The target was a dinitrogenase iron-molybdenum cofactor biosynthesis domain-containing protein from Methanomassiliicoccales.

Target sequence: MEADKPRMTLDGYYHWISVNGERYEMDVIIHRDGSVTERFEELSIPYKYGFHIPLSEAELDFLKQEKPKKVIIGCGYKGMMDLTLGAKEFMKSFDYVAKTTQDAIQIINEGKEQDFVAIMHVKC

Starting minibinder: QPKYMIELAEFFKNNPEKREEFIEMLESMIKRVEKSKMNPKRKEIAINQAKSIIEFLKKEVEEESQ

Folding the sequences together gives this model.
């Protein structure tokens, strides 16, 4: 039982996410090695429509170097972050899921795959 | 050039007033990356990408003034 615990424990709600007890009040990337960095959405701003900044392929280039077995995309707690057409095309080379951020948290906590990168949007 | 760079060029030809604002935003992003706790290799990748975009867009401005 205890030996089967997930390697990572996430929690979160609107405007924040906690990764192994560390709280982040902005969008984050959880890297293949488990480290957490800020998402730099600036690269996707030219693709914005209305007030919505999507996830564009400009933000995804780092995946070519990390080459994770799985990519988990948390699209916001209301699922409002879209992927651009270019991002969807880019992601065809990866085994990925795009879910609400709460669902993405649950997938990570279940721990069925430990070789992953996650991109987590913490707003809507 | 990656496809997204080509798309950026077309977008900013249609919205030239936004191009300078975006360059300033990327310059600000680079400073945030430099001050972050990211490992040096990740910093280098992010900074080099942002600088490549800035240089590309500045060349577009120069060519438009010819």

Every structure and outcome here came from computer prediction, and none was measured.

We began with Leu26→Lys in the binder's second helix, which was predicted to be deleterious. The leucine had only grazed the target's Glu42 and Leu43, yet with lysine the binder had no reliable placement. A nearby glutamate was evidently not enough to make a positive charge useful here, and we kept the starting design.

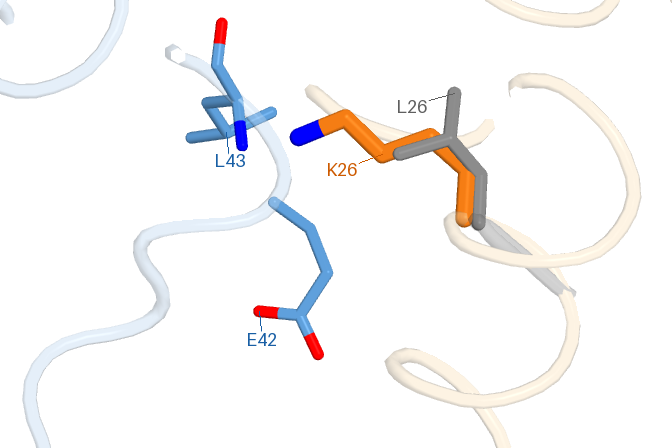
Leu26→Lys overlaid on the earlier pose near target Glu42 and Leu43, with the old side chain gray, the new one orange and target residues blue. Only one of the repeated predictions is pictured each time, with dashes for its possible hydrogen bonds; the text follows the consensus of the predictions, so the two can differ.

Asn39→Ser, in a binder loop, was favored by the calculation. Neither side chain made lasting contact with the target, so the contacts offered no explanation. This mutant became the best design so far.

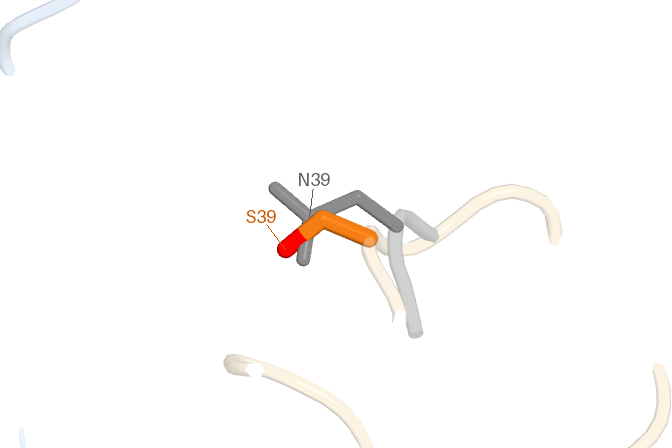
Asn39→Ser, with no target residue close enough to draw.

With Gln49→Phe in the third helix, computed binding went down sharply. The glutamine had hydrogen-bonded to the backbone of target Ala58. Phenylalanine lay against target Leu43 instead, and contacts shifted in the other two helices. A ring with no polar group cannot replace that hydrogen bond, which may explain the loss.

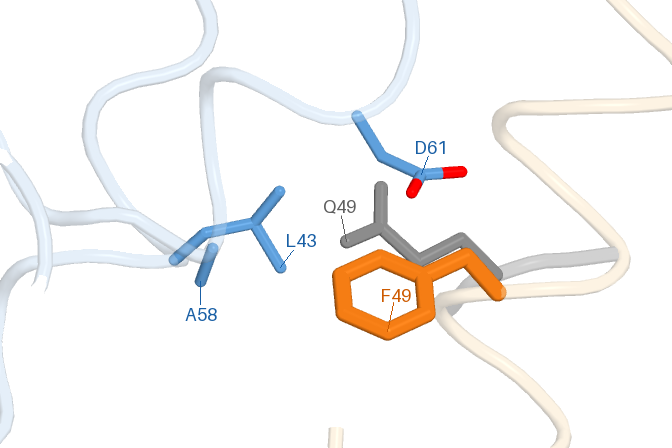
Gln49→Phe with target Leu43, Ala58 and Asp61.

Lys3→Asn, near the start of the first helix, was predicted to be beneficial and was carried forward. Both residues only brushed target Glu57. The binder's Glu7 now also rested against target Tyr47, so the benefit may have been indirect.

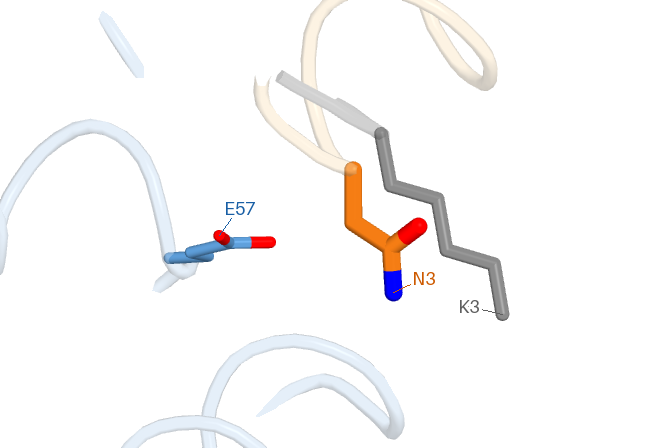
Lys3→Asn beside target Glu57.

Next door, Tyr4→His was strongly disfavored by the calculation. The tyrosine had covered target Glu57 and Ala58, with a backbone hydrogen bond to Glu57. The histidine mutant could not be docked with confidence, perhaps because a smaller, more polar ring covered that surface poorly.

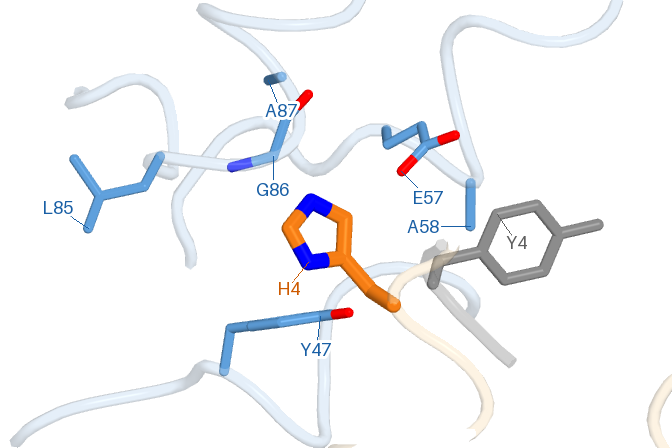
Tyr4→His overlaid on the earlier pose, with target residues including Tyr47, Glu57 and Ala58.

Glu7→Lys, also in the first helix, sent computed binding steeply down. The glutamate had leaned on target Tyr47 and hydrogen-bonded to it. The mutant bound in a different modelled pose, with lysine against target Phe40 and salt-bridged to Glu42. Lysine cannot accept a hydrogen bond as glutamate does, and its new salt bridge apparently did not compensate.

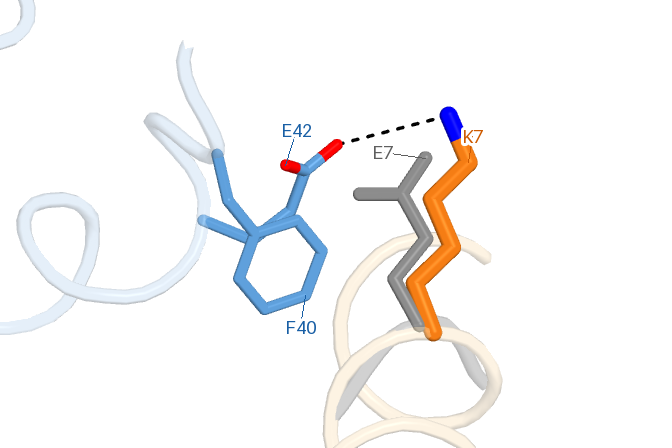
Glu7→Lys with target Phe40 and Glu42, the old binder overlaid on the new pose.

Combining Tyr4→Leu with Arg32→Phe in the second helix was predicted to be highly deleterious. This removed both the ring over target Glu57 and Ala58 and the arginine's salt bridges to target Glu38 and Glu42. No dependable pose emerged, and either substitution could have been responsible.

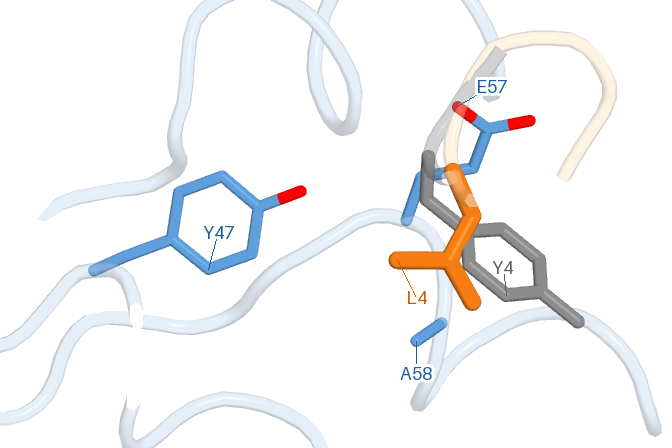
Tyr4→Leu overlaid on the earlier pose, with target Tyr47, Glu57 and Ala58.

For Leu8→Phe in the first helix, computed binding went up. Leucine had contacted target Pro46, whereas phenylalanine reached Tyr47 as well. Aromatic rings often stack well against proline and tyrosine, which probably helped. The binder's Phe22 and Gln49 also gained contacts with target Ile45 and Leu43, respectively. This became the best design so far.

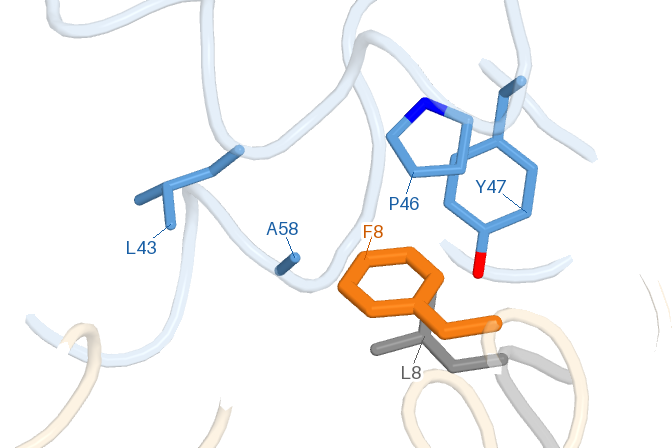
Leu8→Phe with target Leu43, Pro46, Tyr47 and Ala58.

The calculation disfavored Met38→Phe in the loop together with Arg42→Lys in the third helix. Phenylalanine kept methionine's contacts with target Thr37 and Phe40. Lysine kept arginine's contact with target His31 and its salt bridge to Asp33, but lost the bridge to Glu66 and the hydrogen bond to Ser35. The thinner polar network may have mattered, though the two substitutions were not separated.

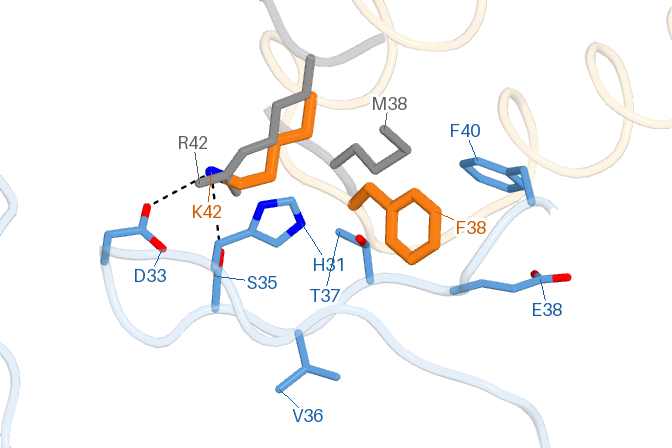
Arg42→Lys and Met38→Phe, with target residues including His31, Asp33, Ser35, Thr37 and Phe40.

Arg32→Leu on its own produced a large drop in computed binding. Arginine had lain along target Phe40 while pairing with Glu38 and Glu42, and leucine held on to none of them. This acidic patch seemed to call for a long, positively charged side chain.

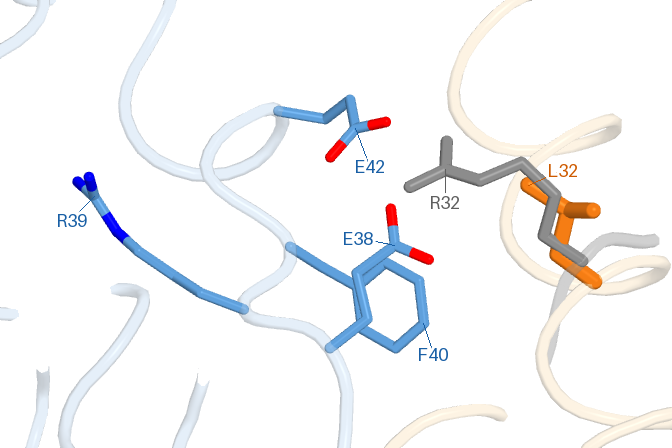
Arg32→Leu with target Glu38, Arg39, Phe40 and Glu42.

Back in the second helix, Leu26→Glu was predicted to be very deleterious. Leucine's light contact with target Glu42 and Leu43 gave way to an uncertain pose. Repulsion from Glu42 could have contributed, but lysine had also been disfavored. The simpler inference was that this position needed a hydrophobic residue, possibly to support the binder's own fold.

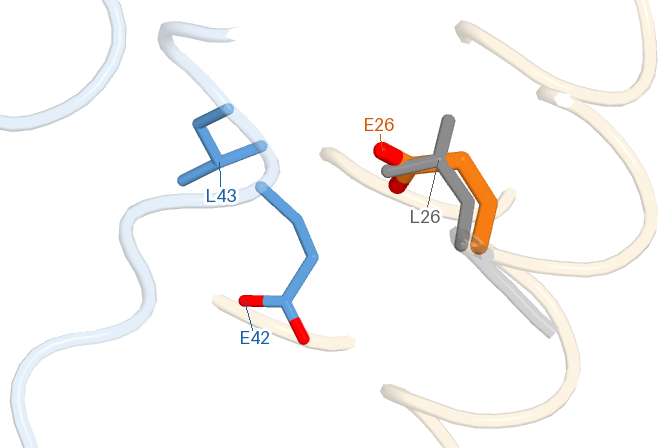
Leu26→Glu overlaid on the earlier pose, beside target Glu42 and Leu43.

The mutant pairing Phe8→Leu with Arg42→Ile was disfavored by the calculation. Position 8 lost target Tyr47 again. Isoleucine gave up arginine's polar network and settled against target Phe62, Gln65 and Glu66. Undoing the earlier gain at position 8 could account for the decline, leaving isoleucine's own effect unclear.

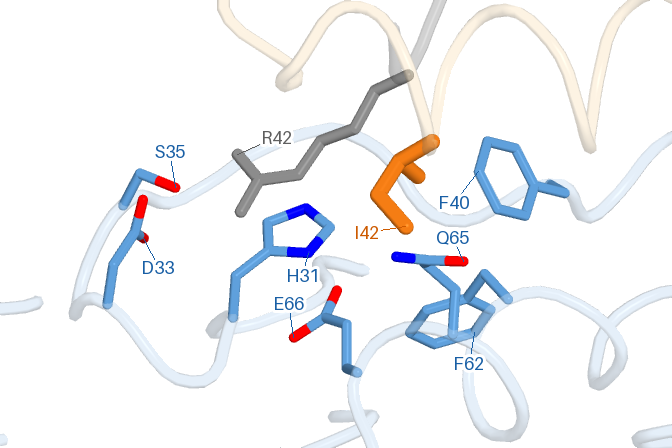
Arg42→Ile with target residues including His31, Asp33, Phe62, Gln65 and Glu66.

Computed binding fell markedly with Phe12→Leu in the first helix. Phenylalanine had rested on target Pro46, while leucine made no sustained contact. The binder's Tyr4 also left target Glu57 and Ala58, and Glu7 lost its hydrogen bond to Tyr47. The larger ring probably helped seat the whole helix.

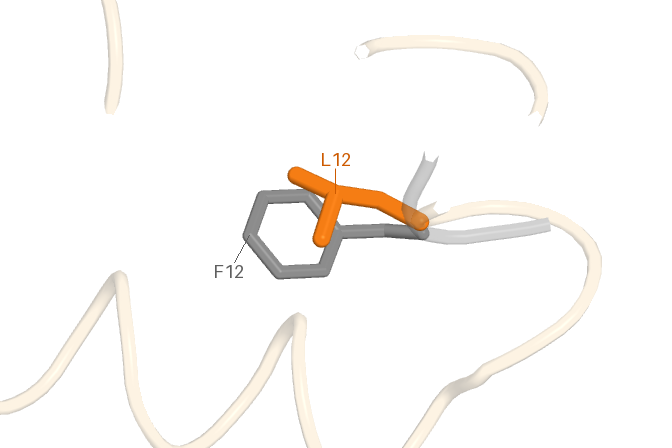
Phe12→Leu, with the old binder overlaid on the new pose and no target residue close enough to draw.

Met25→Ala in the second helix, together with Arg42→Ile, was predicted to be beneficial. Methionine had contacted target Ile45, which alanine hardly reached, but the binder's Leu26 now sat against target Glu42 and Leu43. Isoleucine again traded polar bonds for packing on target Phe62, Gln65 and Glu66. Less bulk at position 25 may have let the helix settle closer, although neither substitution was tested alone. Both entered the best design so far.

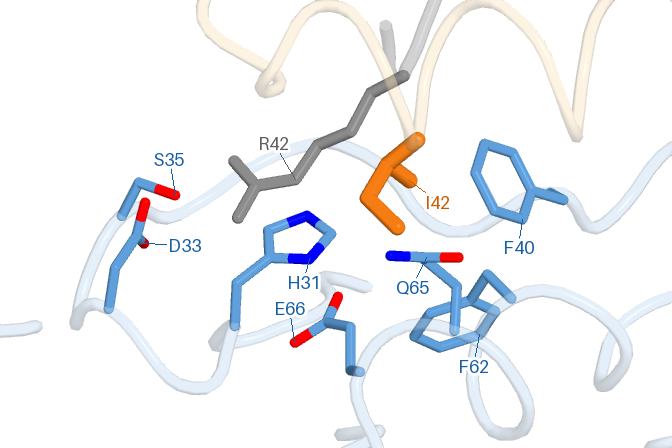
Arg42→Ile with target residues including His31, Asp33, Phe62, Gln65 and Glu66.

The calculation heavily disfavored Phe11→Met in the first helix combined with Leu26→Ser. Methionine preserved the contact with target Pro46 and added Tyr47. Serine lost target Glu42 and scarcely reached Leu43. Given the earlier results at position 26, losing leucine was the likelier cause, though this pair could not prove it.

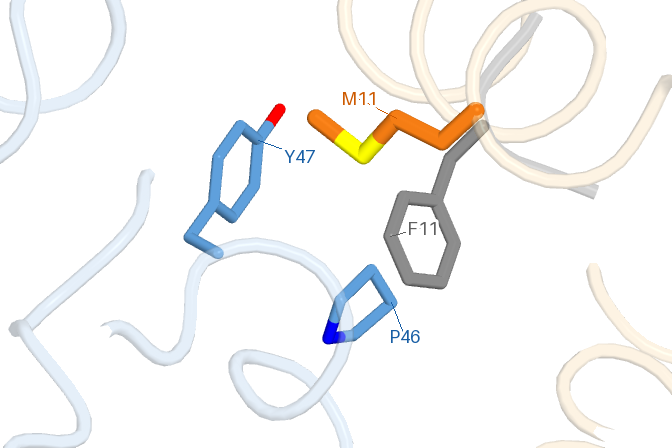
Phe11→Met with target Pro46 and Tyr47.

Glu27→Gln in the second helix was predicted to be neutral. Neither residue steadily engaged the target, so the charge seemed to matter little. We kept the glutamate.

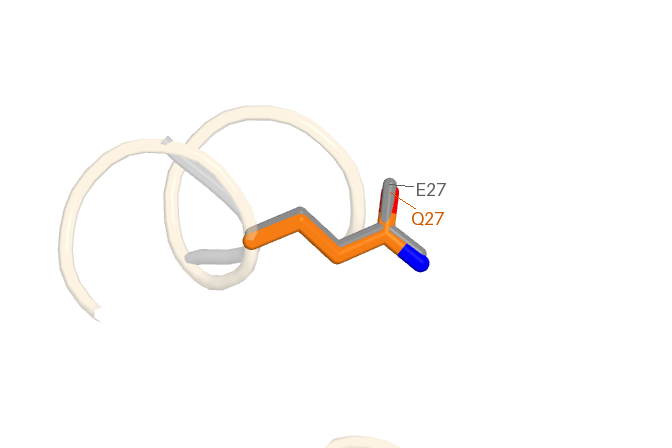
Glu27→Gln, with no target residue close enough to draw.

Phe11→Lys with Met38→Leu left computed binding essentially unchanged. Lysine lay against target Tyr47 as well as phenylalanine's partner Pro46, presumably using its hydrocarbon stem. In the loop, leucine took over methionine's contacts with target Thr37 and Phe40. Both positions appeared tolerant, unless opposing effects cancelled, and neither substitution was adopted.

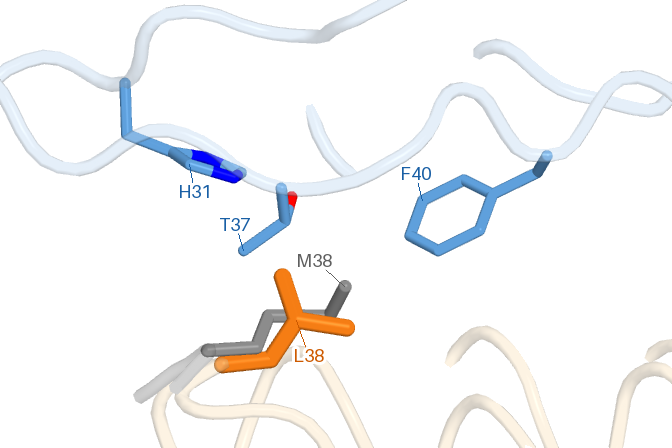
Met38→Leu with target His31, Thr37 and Phe40.

Phe8→Asn was predicted to be strongly deleterious. Asparagine still touched target Pro46 and even hydrogen-bonded to its backbone, but it no longer reached Tyr47, and the binder's Glu7 lost its hold on that tyrosine too. A small polar group was apparently a poor exchange for the broad ring.

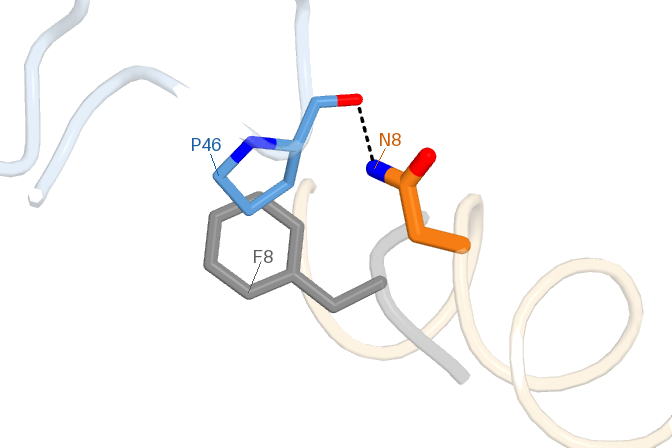
Phe8→Asn beside target Pro46, the old binder overlaid on the new pose.

The best design overall carried Lys3→Asn, Leu8→Phe, Met25→Ala, Asn39→Ser and Arg42→Ile. Its modelled interface was confident, and the calculation favored it far above the start.

Final sequence: QPNYMIEFAEFFKNNPEKREEFIEALESMIKRVEKSKMSPKIKEIAINQAKSIIEFLKKEVEEESQ

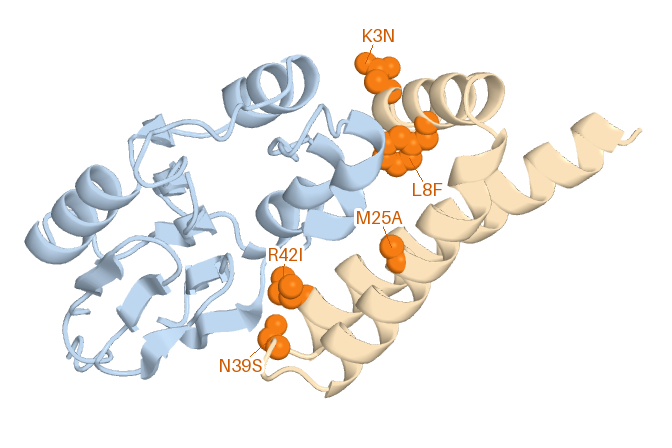
The final complex, with the target pale blue, the binder pale orange and side chains that differ from the start as orange spheres.

For this target, the predictions favored aromatic cover over Pro46 and Tyr47, especially from the binder's Phe8 and Phe12, with Phe11 and Phe22 also meeting the proline. They favored keeping binder Tyr4 over target Glu57 and Ala58, and Leu26 beside target Glu42 and Leu43. Target Phe40 was surrounded by the binder's nonpolar Met29, Val33, Met38 and Ala46, of which only position 38 was varied.

Three polar anchors were also preferred: binder Glu7 to target Tyr47, binder Arg32 to target Glu38 and Glu42, and binder Gln49 to the backbone of target Ala58. Isoleucine at binder position 42, facing target Phe62, Gln65 and Glu66, was favored in company with alanine at 25.

The predictions argued against shrinking the rings at binder positions 4, 8 and 12, placing a charge at 26, reversing the charge at 7, or replacing Arg32 or Gln49 with a hydrophobic residue. Positions 11, 27 and 38 appeared to leave more room for choice.